Designing a nanobody against 3-oxoacyl-[acyl-carrier-protein] reductase

An arginine on a surface helix was the landmark of this site, with the nanobody's CDR3 gathered around it. The target was the 3-oxoacyl-[acyl-carrier-protein] reductase of Maritalea myrionectae, an enzyme of fatty acid synthesis. All structures were computed, and every outcome came from comparing predictions rather than measurements.

Target sequence: MTANKPAKGALVVGATGGMGQAIALALAERHYQLVLVGRDGKALADLADRCAAVGGTAFTAAIDISDTSSLPDKIEAEIAKLDQLELMVHCAGTYAGGTADEADLAAWDHALDTNFRAFVHISRTALPAINKSGHGAVICIGSLGYAGPAIQVASKQALAGYCERLFEDVREYGTKVCLIRPGFVNTKFVNSARLDRTKMVQPDDIARTMFYVLDMPQTSCPSEIKLRPQFTPYKKS

Starting nanobody: QVQLQESGGGLVQPGGSLRLSCAASGSVSSIYAMGWYRQPPGKQREWVATILRNGDTRYADSVKGRFAISRDNAKNTVYLQMNDLKPEDTAVYYCNAMLIYSNSWGQGTQVTVSS

Folding the sequences together gives this model.
Amino acid sequence: MTANKPAKGALVVGATGGMGQAIALALAERHYQLVLVGRDGKALADLADRCAAVGGTAFTAAIDISDTSSLPDKIEAEIAKLDQLELMVHCAGTYAGGTADEADLAAWDHALDTNFRAFVHISRTALPAINKSGHGAVICIGSLGYAGPAIQVASKQALAGYCERLFEDVREYGTKVCLIRPGFVNTKFVNSARLDRTKMVQPDDIARTMFYVLDMPQTSCPSEIKLRPQFTPYKKS
Amino acid sequence: QVQLQESGGGLVQPGGSLRLSCAASGSVSSIYAMGWYRQPPGKQREWVATILRNGDTRYADSVKGRFAISRDNAKNTVYLQMNDLKPEDTAVYYCNAMLIYSNSWGQGTQVTVSS
């Protein structure tokens, strides 16, 4: 126990989601101090306990990120609990169904707020602290898919465009920005009647990809990574 | 699903030793980490030790230097070697398999340290 040095700090948004839990546990294994953001306080507390058992420490933040009016203030207060912040991982998202000609606009607005606008507000709030380390990172989990409701596809493409420019804005601080774009990921939240879960990208594969980016020397930044199942997960009829 | 079976508990005098075993079966490839927890009489369950997939080990402060966790991958079995046992170590010991989204637990094995 030689923990006199400041702990590495990470903000994990969407922490109780399928990929978020795997990412939080993997960071905890590397002794990160974590802020875990999600909506479900009981699920956050359970995840924090598991993070502690594998070597991390975790603060939980039950925040609805779709309500951006007070989101920066709430995130600032949580980041202040960390010794230092050098990593933000954004893997929050929600699904809203329907066709463009029949959409429930309130549900579609909520999806855009959750899937894209929240990232803008949270990253803006976290970046000053992340940039101070000189070796920070923003890891954003996007998607490969062009299938699905228009608002879903559009919000994921907005993340891609945003991350491309975001890197230009922060690269001179030594801050990496990487958009990871997975195909089908085997999470407990996936309804997979037509898919073989064993052939999907596994949540641990996402964490491995994140560390590939984080462990890259300061001379290079992997800025976008497509991560596809090696074999088709579609079941034969 | 992962099923866990503990063994090795019993009655021992202060200063003695015991070795607990936990055999895992079922979907063992889904296990992220394995460990031991204990529930002393009238108290809440507390963490004791964890062994990670890479073999790294962690211990609660109260057992450091006295307990050692280890793993036999060929048998899908985790062990807890308990040395220099004290009356405070009296508890039901539970094996834990941590999955990414949940925990799996054994039924528990009683350890009693008494003269």
């Amino acid at each position: 126990m030689t923990a006199n040095k400041p702990a590495k700090g990470a903000l994990v948004v969407g922490a109780t989601g399928g990929m978020g839990q795997a990412i939080a546990l993997a960071l905890a294994e590397r002794h990160y101090q974590l802020v875990l953001v999600g909506r479900d306080g009981k699920a956050l507390a359970d995840l924090a306990d598991r993070c502690a058992a594998v070597g991390g420490t975790a603060f939980t933040a039950a925040i609805d990120i779709s309500d951006t009016s007070s989101l920066p203030d709430k995130i600032e207060a949580e980041i202040a609990k960390l010794d230092q912040l050098e990593l933000m991982v954004h893997c929050a998202g929600t699904y809203a169904g329907g066709t463009a000609d029949e959409a429930d606009l309130a549900a579609w607005d909520h999806a855009l707020d959750t899937n894209f606008r929240a990232f803008v507000h949270i990253s803006r709030t976290a970046l000053p602290a992340i940039n101070k380390s000189g070796h920070g990172a923003v890891i954003c989990i996007g998607s490969l898919g062009y299938a699905g409701p228009a608002i879903q596809v559009a919000s994921k493409q907005a993340l891609a465009g945003y991350c491309e420019r975001l890197f230009e804005d922060v690269r001179e601080y030594g801050t990496k920005v990487c958009l990871i774009r997975p195909g089908f990921v085997n999470t407990k939240f996936v309804n997979s009647a037509r898919l073989d879960r064993t052939k999907m990208v596994q949540p641990d594969d996402i964490a491995r990809t994140m560390f590939y980016v984080l462990d890259m020397p300061q001379t290079s930044c992997p800025s976008e990574i497509k991560l596809r199942p090696q074999f088709t997960p579609y079941k034969k009829s | 699903q992962v099923q866990l079976q503990e063994s090795g508990g019993g009655l021992v005098q202060p200063g003695g030793s015991l070795r607990l075993s936990c055999a895992a079966s079922g979907s063992v490839s889904s296990i992220y980490a394995m460990g031991w927890y204990r529930q002393p009489p009238g108290k809440q369950r507390e963490w004791v030790a964890t062994i990670l997939r890479n073999g790294d080990t962690r211990y609660a402060d109260s057992v450091k230097g006295r307990f050692a966790i280890s793993r036999d991958n060929a048998k899908n079995t985790v062990y807890l070697q308990m040395n220099d046992l004290k009356p405070e170590d009296t508890a039901v010991y539970y094996c834990n398999a941590m999955l990414i989204y949940s925990n799996s637990w054994g039924q528990g094995t009683q350890v009693t340290v008494s003269s």

Numbering is sequential along each chain and follows no antibody scheme. In the starting design, the first baseline, binder residues Met98, Leu99, Ile100 and Asn103 met the target's Arg50, while the binder's Tyr101 reached the neighbouring loops. Tyr32 of CDR1 hydrogen-bonded to target Glu29, and Arg53 of CDR2 formed a salt bridge with target Asp204.

Candidate 1. For the L52H/M98V/Y101W variant, the predicted strength of binding shrank. Trp101 kept the tyrosine's contacts and added target Asn186 and Pro203, while Val98 retained the methionine's partners. His52 gained a hydrogen bond to target Glu29 but left Val54. The binder also lost Tyr32's bond to the target's Leu25 backbone and Ile100's contact with target Gln21, so the larger ring may have disturbed its neighbours.

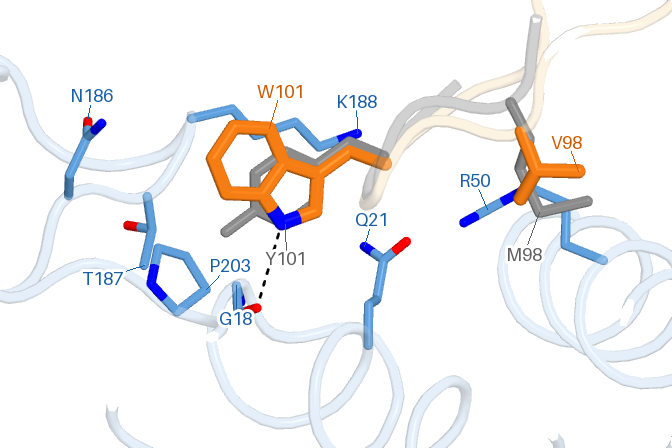
Y101W and M98V near target Gly18, Gln21 and Arg50, with old side chains gray, new ones orange and target residues blue. The close-ups each come from a single predicted structure, whose polar contacts are dashed; the description keeps to bonds found in a majority of the models.

Candidate 2. R53Y/Y101Q/N103E amounted to a large predicted setback. No reliable pose emerged. The swaps removed the charge paired with target Asp204 and the ring lying against target Thr187 and Lys188, and either loss could have mattered.

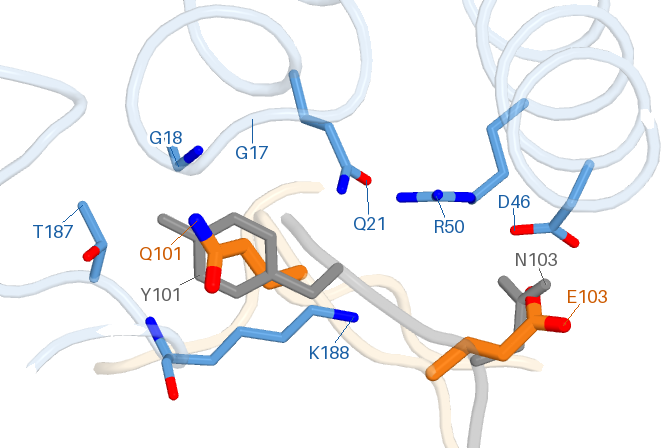
Y101Q and N103E laid onto the baseline pose, near target Gly18, Arg50 and Lys188.

Candidate 3. I100T/N103S made a far worse binder in the prediction. The nanobody could not be placed with confidence. Its Ile100 had rested against target Gln21 and Ala22, where a smaller, polar threonine probably fitted poorly, though the asparagine touching target Arg50 went too.

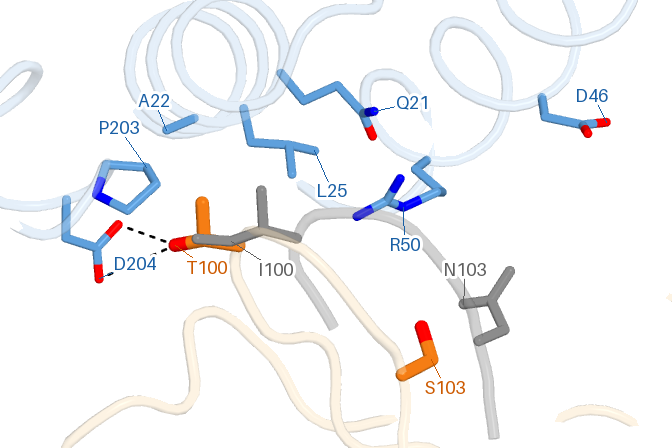
I100T and N103S beside target Gln21, Ala22 and Arg50.

Candidate 4. With R53K/L99V, computed binding fell sharply. Conservative as both swaps looked, the pose became uncertain. Lysine may not have matched arginine's reach to target Asp204, or the branched valine may have shifted the backbone that bonded to target Arg50.

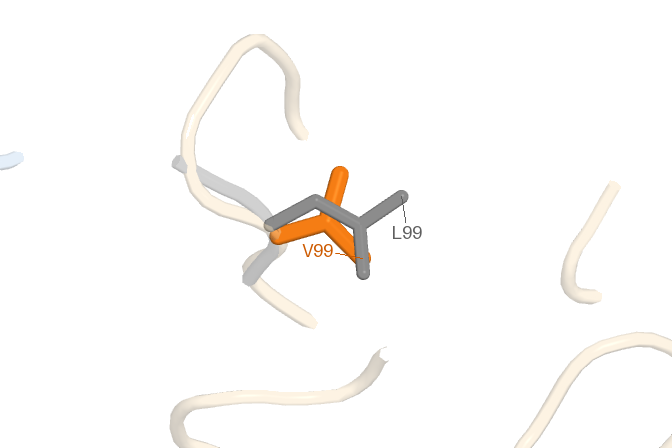
L99V, with no target residue near enough to draw.

Candidate 5. The predicted result of Y32L/R53F/Y101S was a severe setback. No dependable complex was found. All three original residues had made polar contacts, to target Glu29, Asp204 and Gly18 respectively, so no single swap could be blamed.

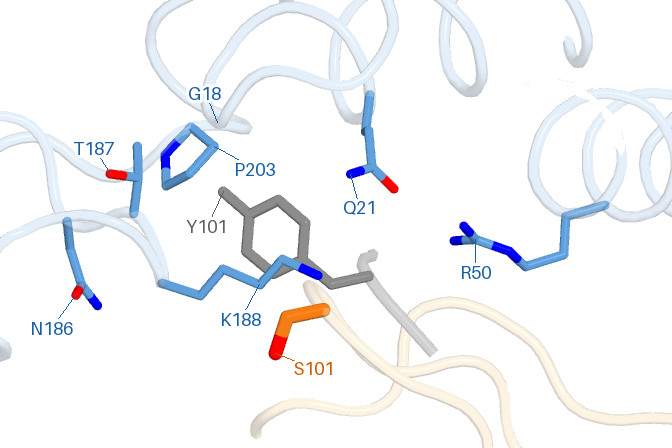
Y101S laid onto the baseline pose, near target Gly18, Gln21 and Thr187.

Candidate 6. L99R/Y101H gave a better binder, as modelled. Arg99 kept the backbone hydrogen bond to target Arg50, which needs no particular side chain. His101 still bonded to target Gly18 and lay against Gln21, trading Thr187 and Lys188 for Pro203. These contacts did not clearly explain the gain. Both swaps entered the baseline.

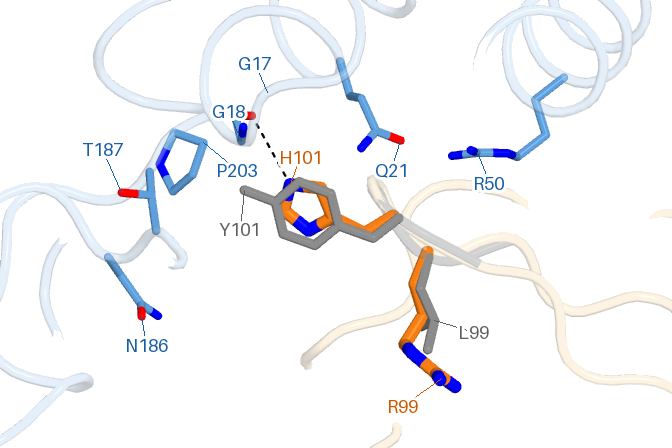
Y101H and L99R beside target Gly18, Gln21, Arg50 and Pro203.

Candidate 7. For I100F/H101G/N103D, expected binding dropped steeply. The prediction settled on no trustworthy pose. Phenylalanine may have crowded the isoleucine's place against target Gln21, Ala22 and Leu25, while glycine left no side chain to cover target Gly18.

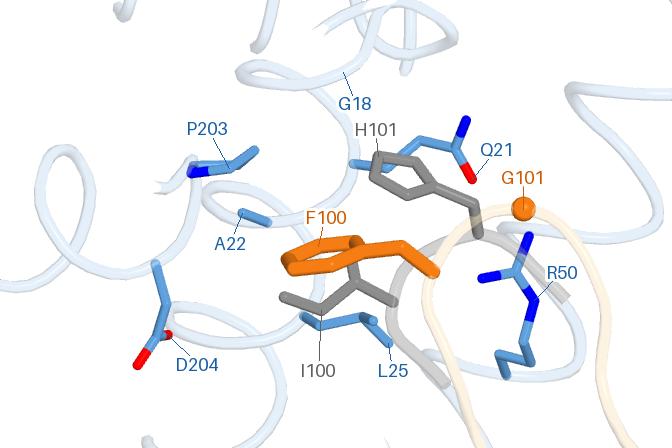
I100F and H101G laid onto the baseline pose, near target Gly18, Ala22 and Leu25.

Candidate 8. L52N/I100V/S102D came out as a major computed setback. Asn52 gave up the leucine's packing against target Val54 and only grazed Glu29. Val100, one carbon smaller, no longer reached target Leu25. Asp102 made no salt bridge with target Arg50, so apparently nothing repaid the lost hydrophobic contact.

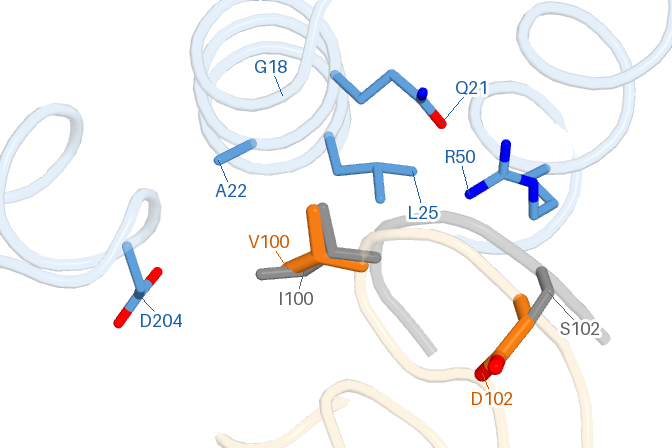
I100V and S102D beside target Ala22, Leu25 and Arg50.

Candidate 9. Y32R/H101Y was predicted to be a worse binder. Tyr101 recovered its original contacts, and Arg32 formed salt bridges with target Glu29 and Asp204. However, the binder's Arg53 lost its own bridge to Asp204, its Ile100 left target Leu25, and its Arg58 lost a hydrogen bond. The new arginine may simply have displaced an existing partner.

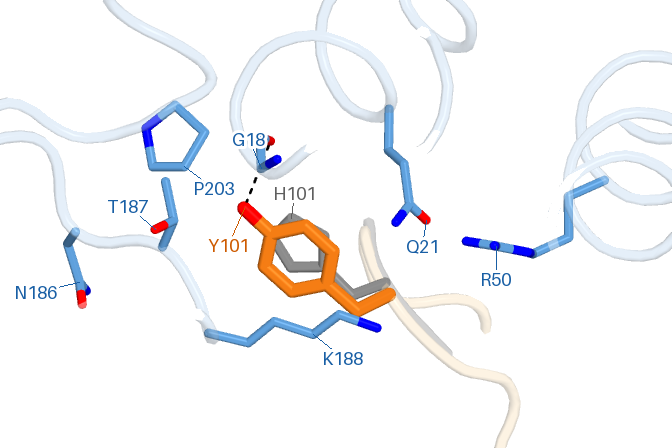
H101Y beside target Gly18, Gln21, Thr187 and Lys188.

Candidate 10. For the Y32F/T50I/N103E variant, modelled binding weakened greatly. Its placement was unreliable. The binder's Tyr32 and Thr50 had hydrogen-bonded to the target's Glu29 and Ala53 backbone respectively, and removing both hydroxyls was a plausible cause.

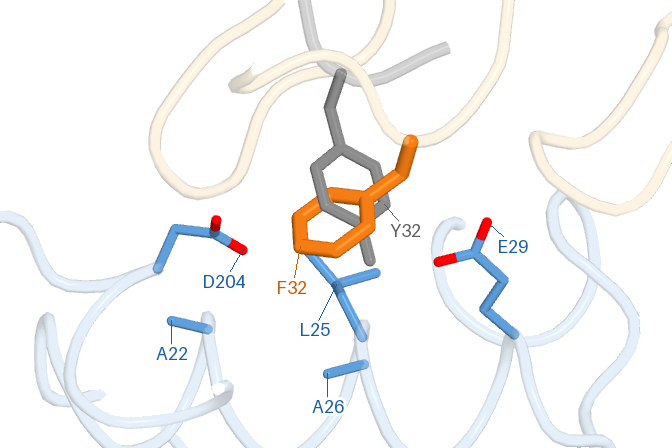
Y32F beside target Leu25, Ala26 and Glu29.

Candidate 11. Y32F/R53K added up to a large setback in the prediction. Despite the retained ring and positive charge, no convincing pose appeared. This suggested that target Glu29 needed the hydroxyl, that Asp204 needed arginine's geometry, or both.

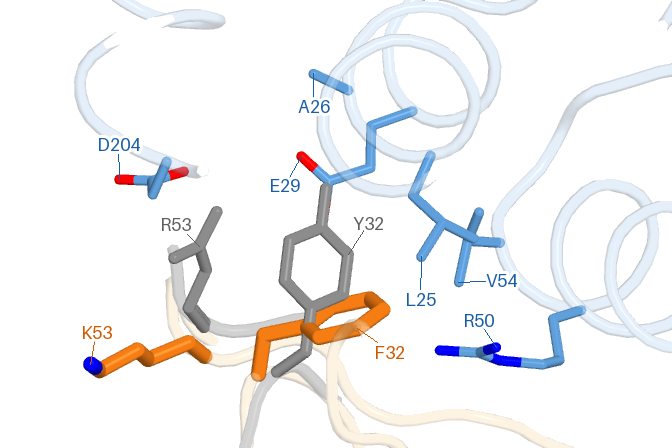
Y32F and R53K beside target Leu25, Glu29 and Asp204.

Candidate 12. R58Y/I100T/H101F yielded a much poorer predicted binder. The complex was too uncertain to read. Threonine put a polar group where isoleucine had met target Ala22 and Leu25, and phenylalanine lacked a side-chain donor for target Gly18. Either could have hurt, as could replacing the arginine bonded to target Ala52.

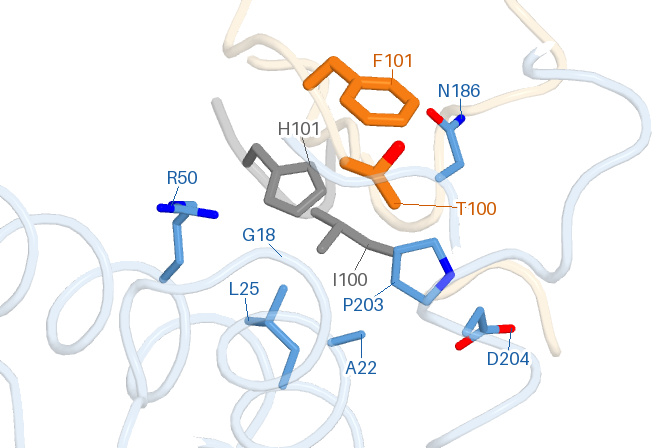
I100T and H101F laid onto the baseline pose, near target Gly18, Ala22 and Leu25.

Candidate 13. With A33V/R58N/I100V, the computed strength of binding fell a long way. The pose was again doubtful. The binder's Ala33 had only brushed target Val54, whereas its Arg58 and Ile100 had made substantial contacts, so shortening those two was a reasonable suspect.

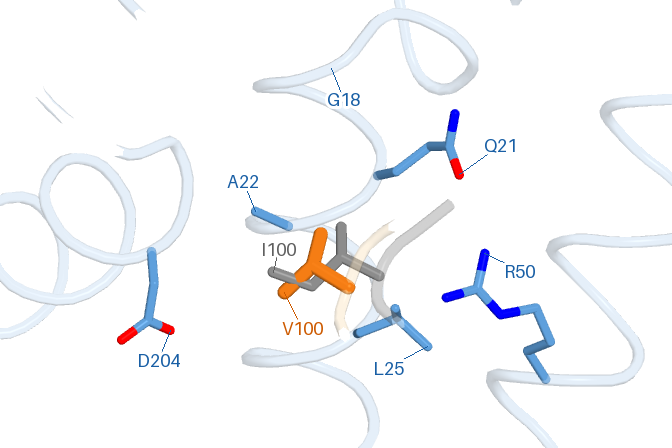
I100V beside target Gln21, Ala22 and Leu25.

Candidate 14. The predicted result of R99T/H101Y/N103S was a large improvement. Tyr101 regained target Thr187 and Lys188 while holding Gly18. Thr99 and Ser103 scarcely reached target Arg50, giving up a backbone bond and a packing contact. Further away, the binder's Arg58 left target Ala52 and Gly55 to bond with the Glu29 and Val54 backbones and lean on His31. The smaller side chains perhaps let the nanobody seat better. All three swaps joined the baseline.

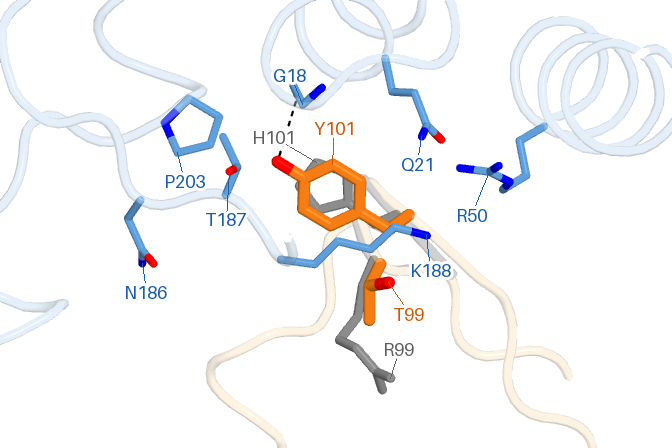
H101Y and R99T beside target Gly18, Arg50, Thr187 and Lys188.

Candidate 15. T50I/I100V made a far worse binder, as computed. The binder's Ile50 touched target Ala53 without the threonine's hydrogen bond, and framework Trp47 lost its contact there. Val100 fell short of target Pro203, and the binder's Arg58 slipped from target Glu29 and His31. Small changes in shape seemed to spread across the interface.

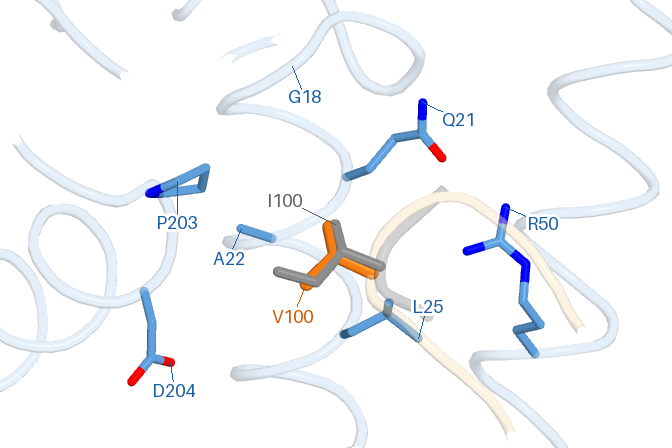
I100V beside target Ala22, Leu25 and Pro203.

Candidate 16. For Y32F/T99E/Y101A, predicted binding shrank drastically. Phe32 kept its packing but lost the hydrogen bond to target Glu29, and Ala101 abandoned target Gly18, Thr187 and Lys188. The binder's Arg58 slipped again. Glu99 restored the backbone bond to target Arg50 and the binder's Arg53 gained a bridge to Glu29, evidently too little to compensate.

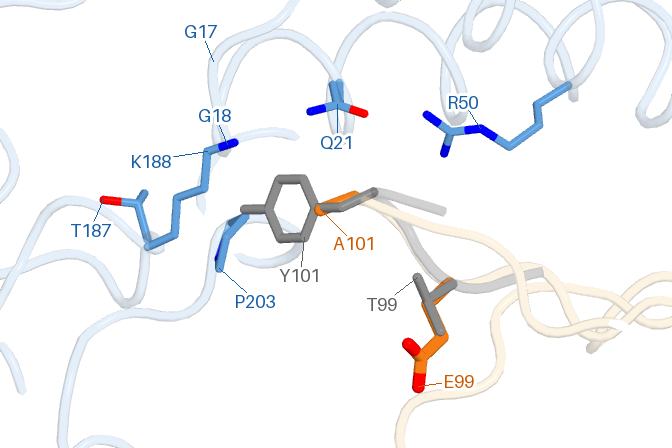
Y101A and T99E beside target Gly18, Arg50 and Lys188.

Candidate 17. I100H/Y101S amounted to a heavy modelled setback. His100 exchanged target Gln21 and Pro203 for Asp204, while Ser101 hardly met the target at all. The binder's Arg58 also lost its bonds to the target backbone. Vacating the tyrosine's place probably contributed, as could a polar ring beside target Leu25.

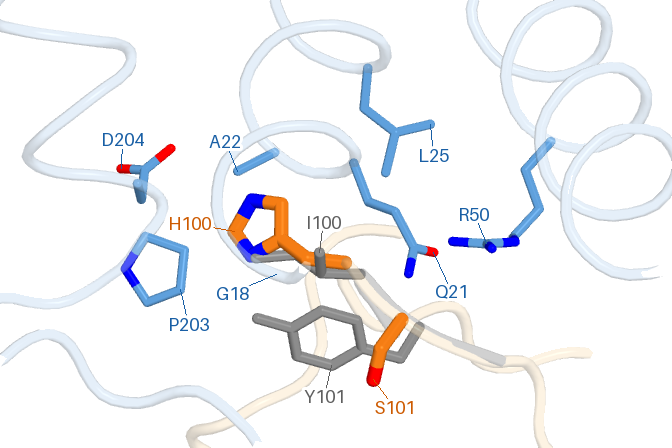
I100H and Y101S beside target Gly18, Gln21, Leu25 and Asp204.

The best design was candidate 14, with a confidently modelled interface and far stronger predicted binding than the start. Because Tyr101 had been restored, its only net swaps were L99T/N103S.

Final nanobody: QVQLQESGGGLVQPGGSLRLSCAASGSVSSIYAMGWYRQPPGKQREWVATILRNGDTRYADSVKGRFAISRDNAKNTVYLQMNDLKPEDTAVYYCNAMTIYSSSWGQGTQVTVSS

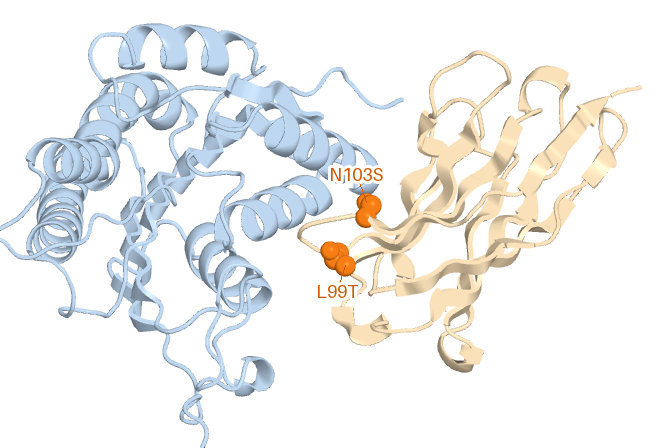
The final complex, with the target pale blue, the binder pale orange and the L99T/N103S side chains as orange spheres.

Every candidate carried several swaps, so preferences at single positions remained inferences. In CDR3, the predictions favored isoleucine at 100, filling the space against target Gln21, Ala22, Leu25 and Pro203 while its backbone bonded to Arg50. At 101 they favored a ring able to hydrogen-bond to target Gly18, either tyrosine or histidine, though the candidate with the bulkier tryptophan lost ground. Met98 covered target Arg50 and Val54, and the best design had small, neutral, polar residues at 99 and 103.

Elsewhere on the binder, the predictions favored Tyr32 for target Glu29, Thr50 for the target's Ala53 backbone, Leu52 for target Val54, Arg53 for target Asp204, and Arg58 for the target backbone near His31. They disfavored candidates that replaced Ile100, even with valine, removed the ring at 101, put acidic residues into CDR3, or gave up those hydroxyls and arginines, however conservative the swap appeared.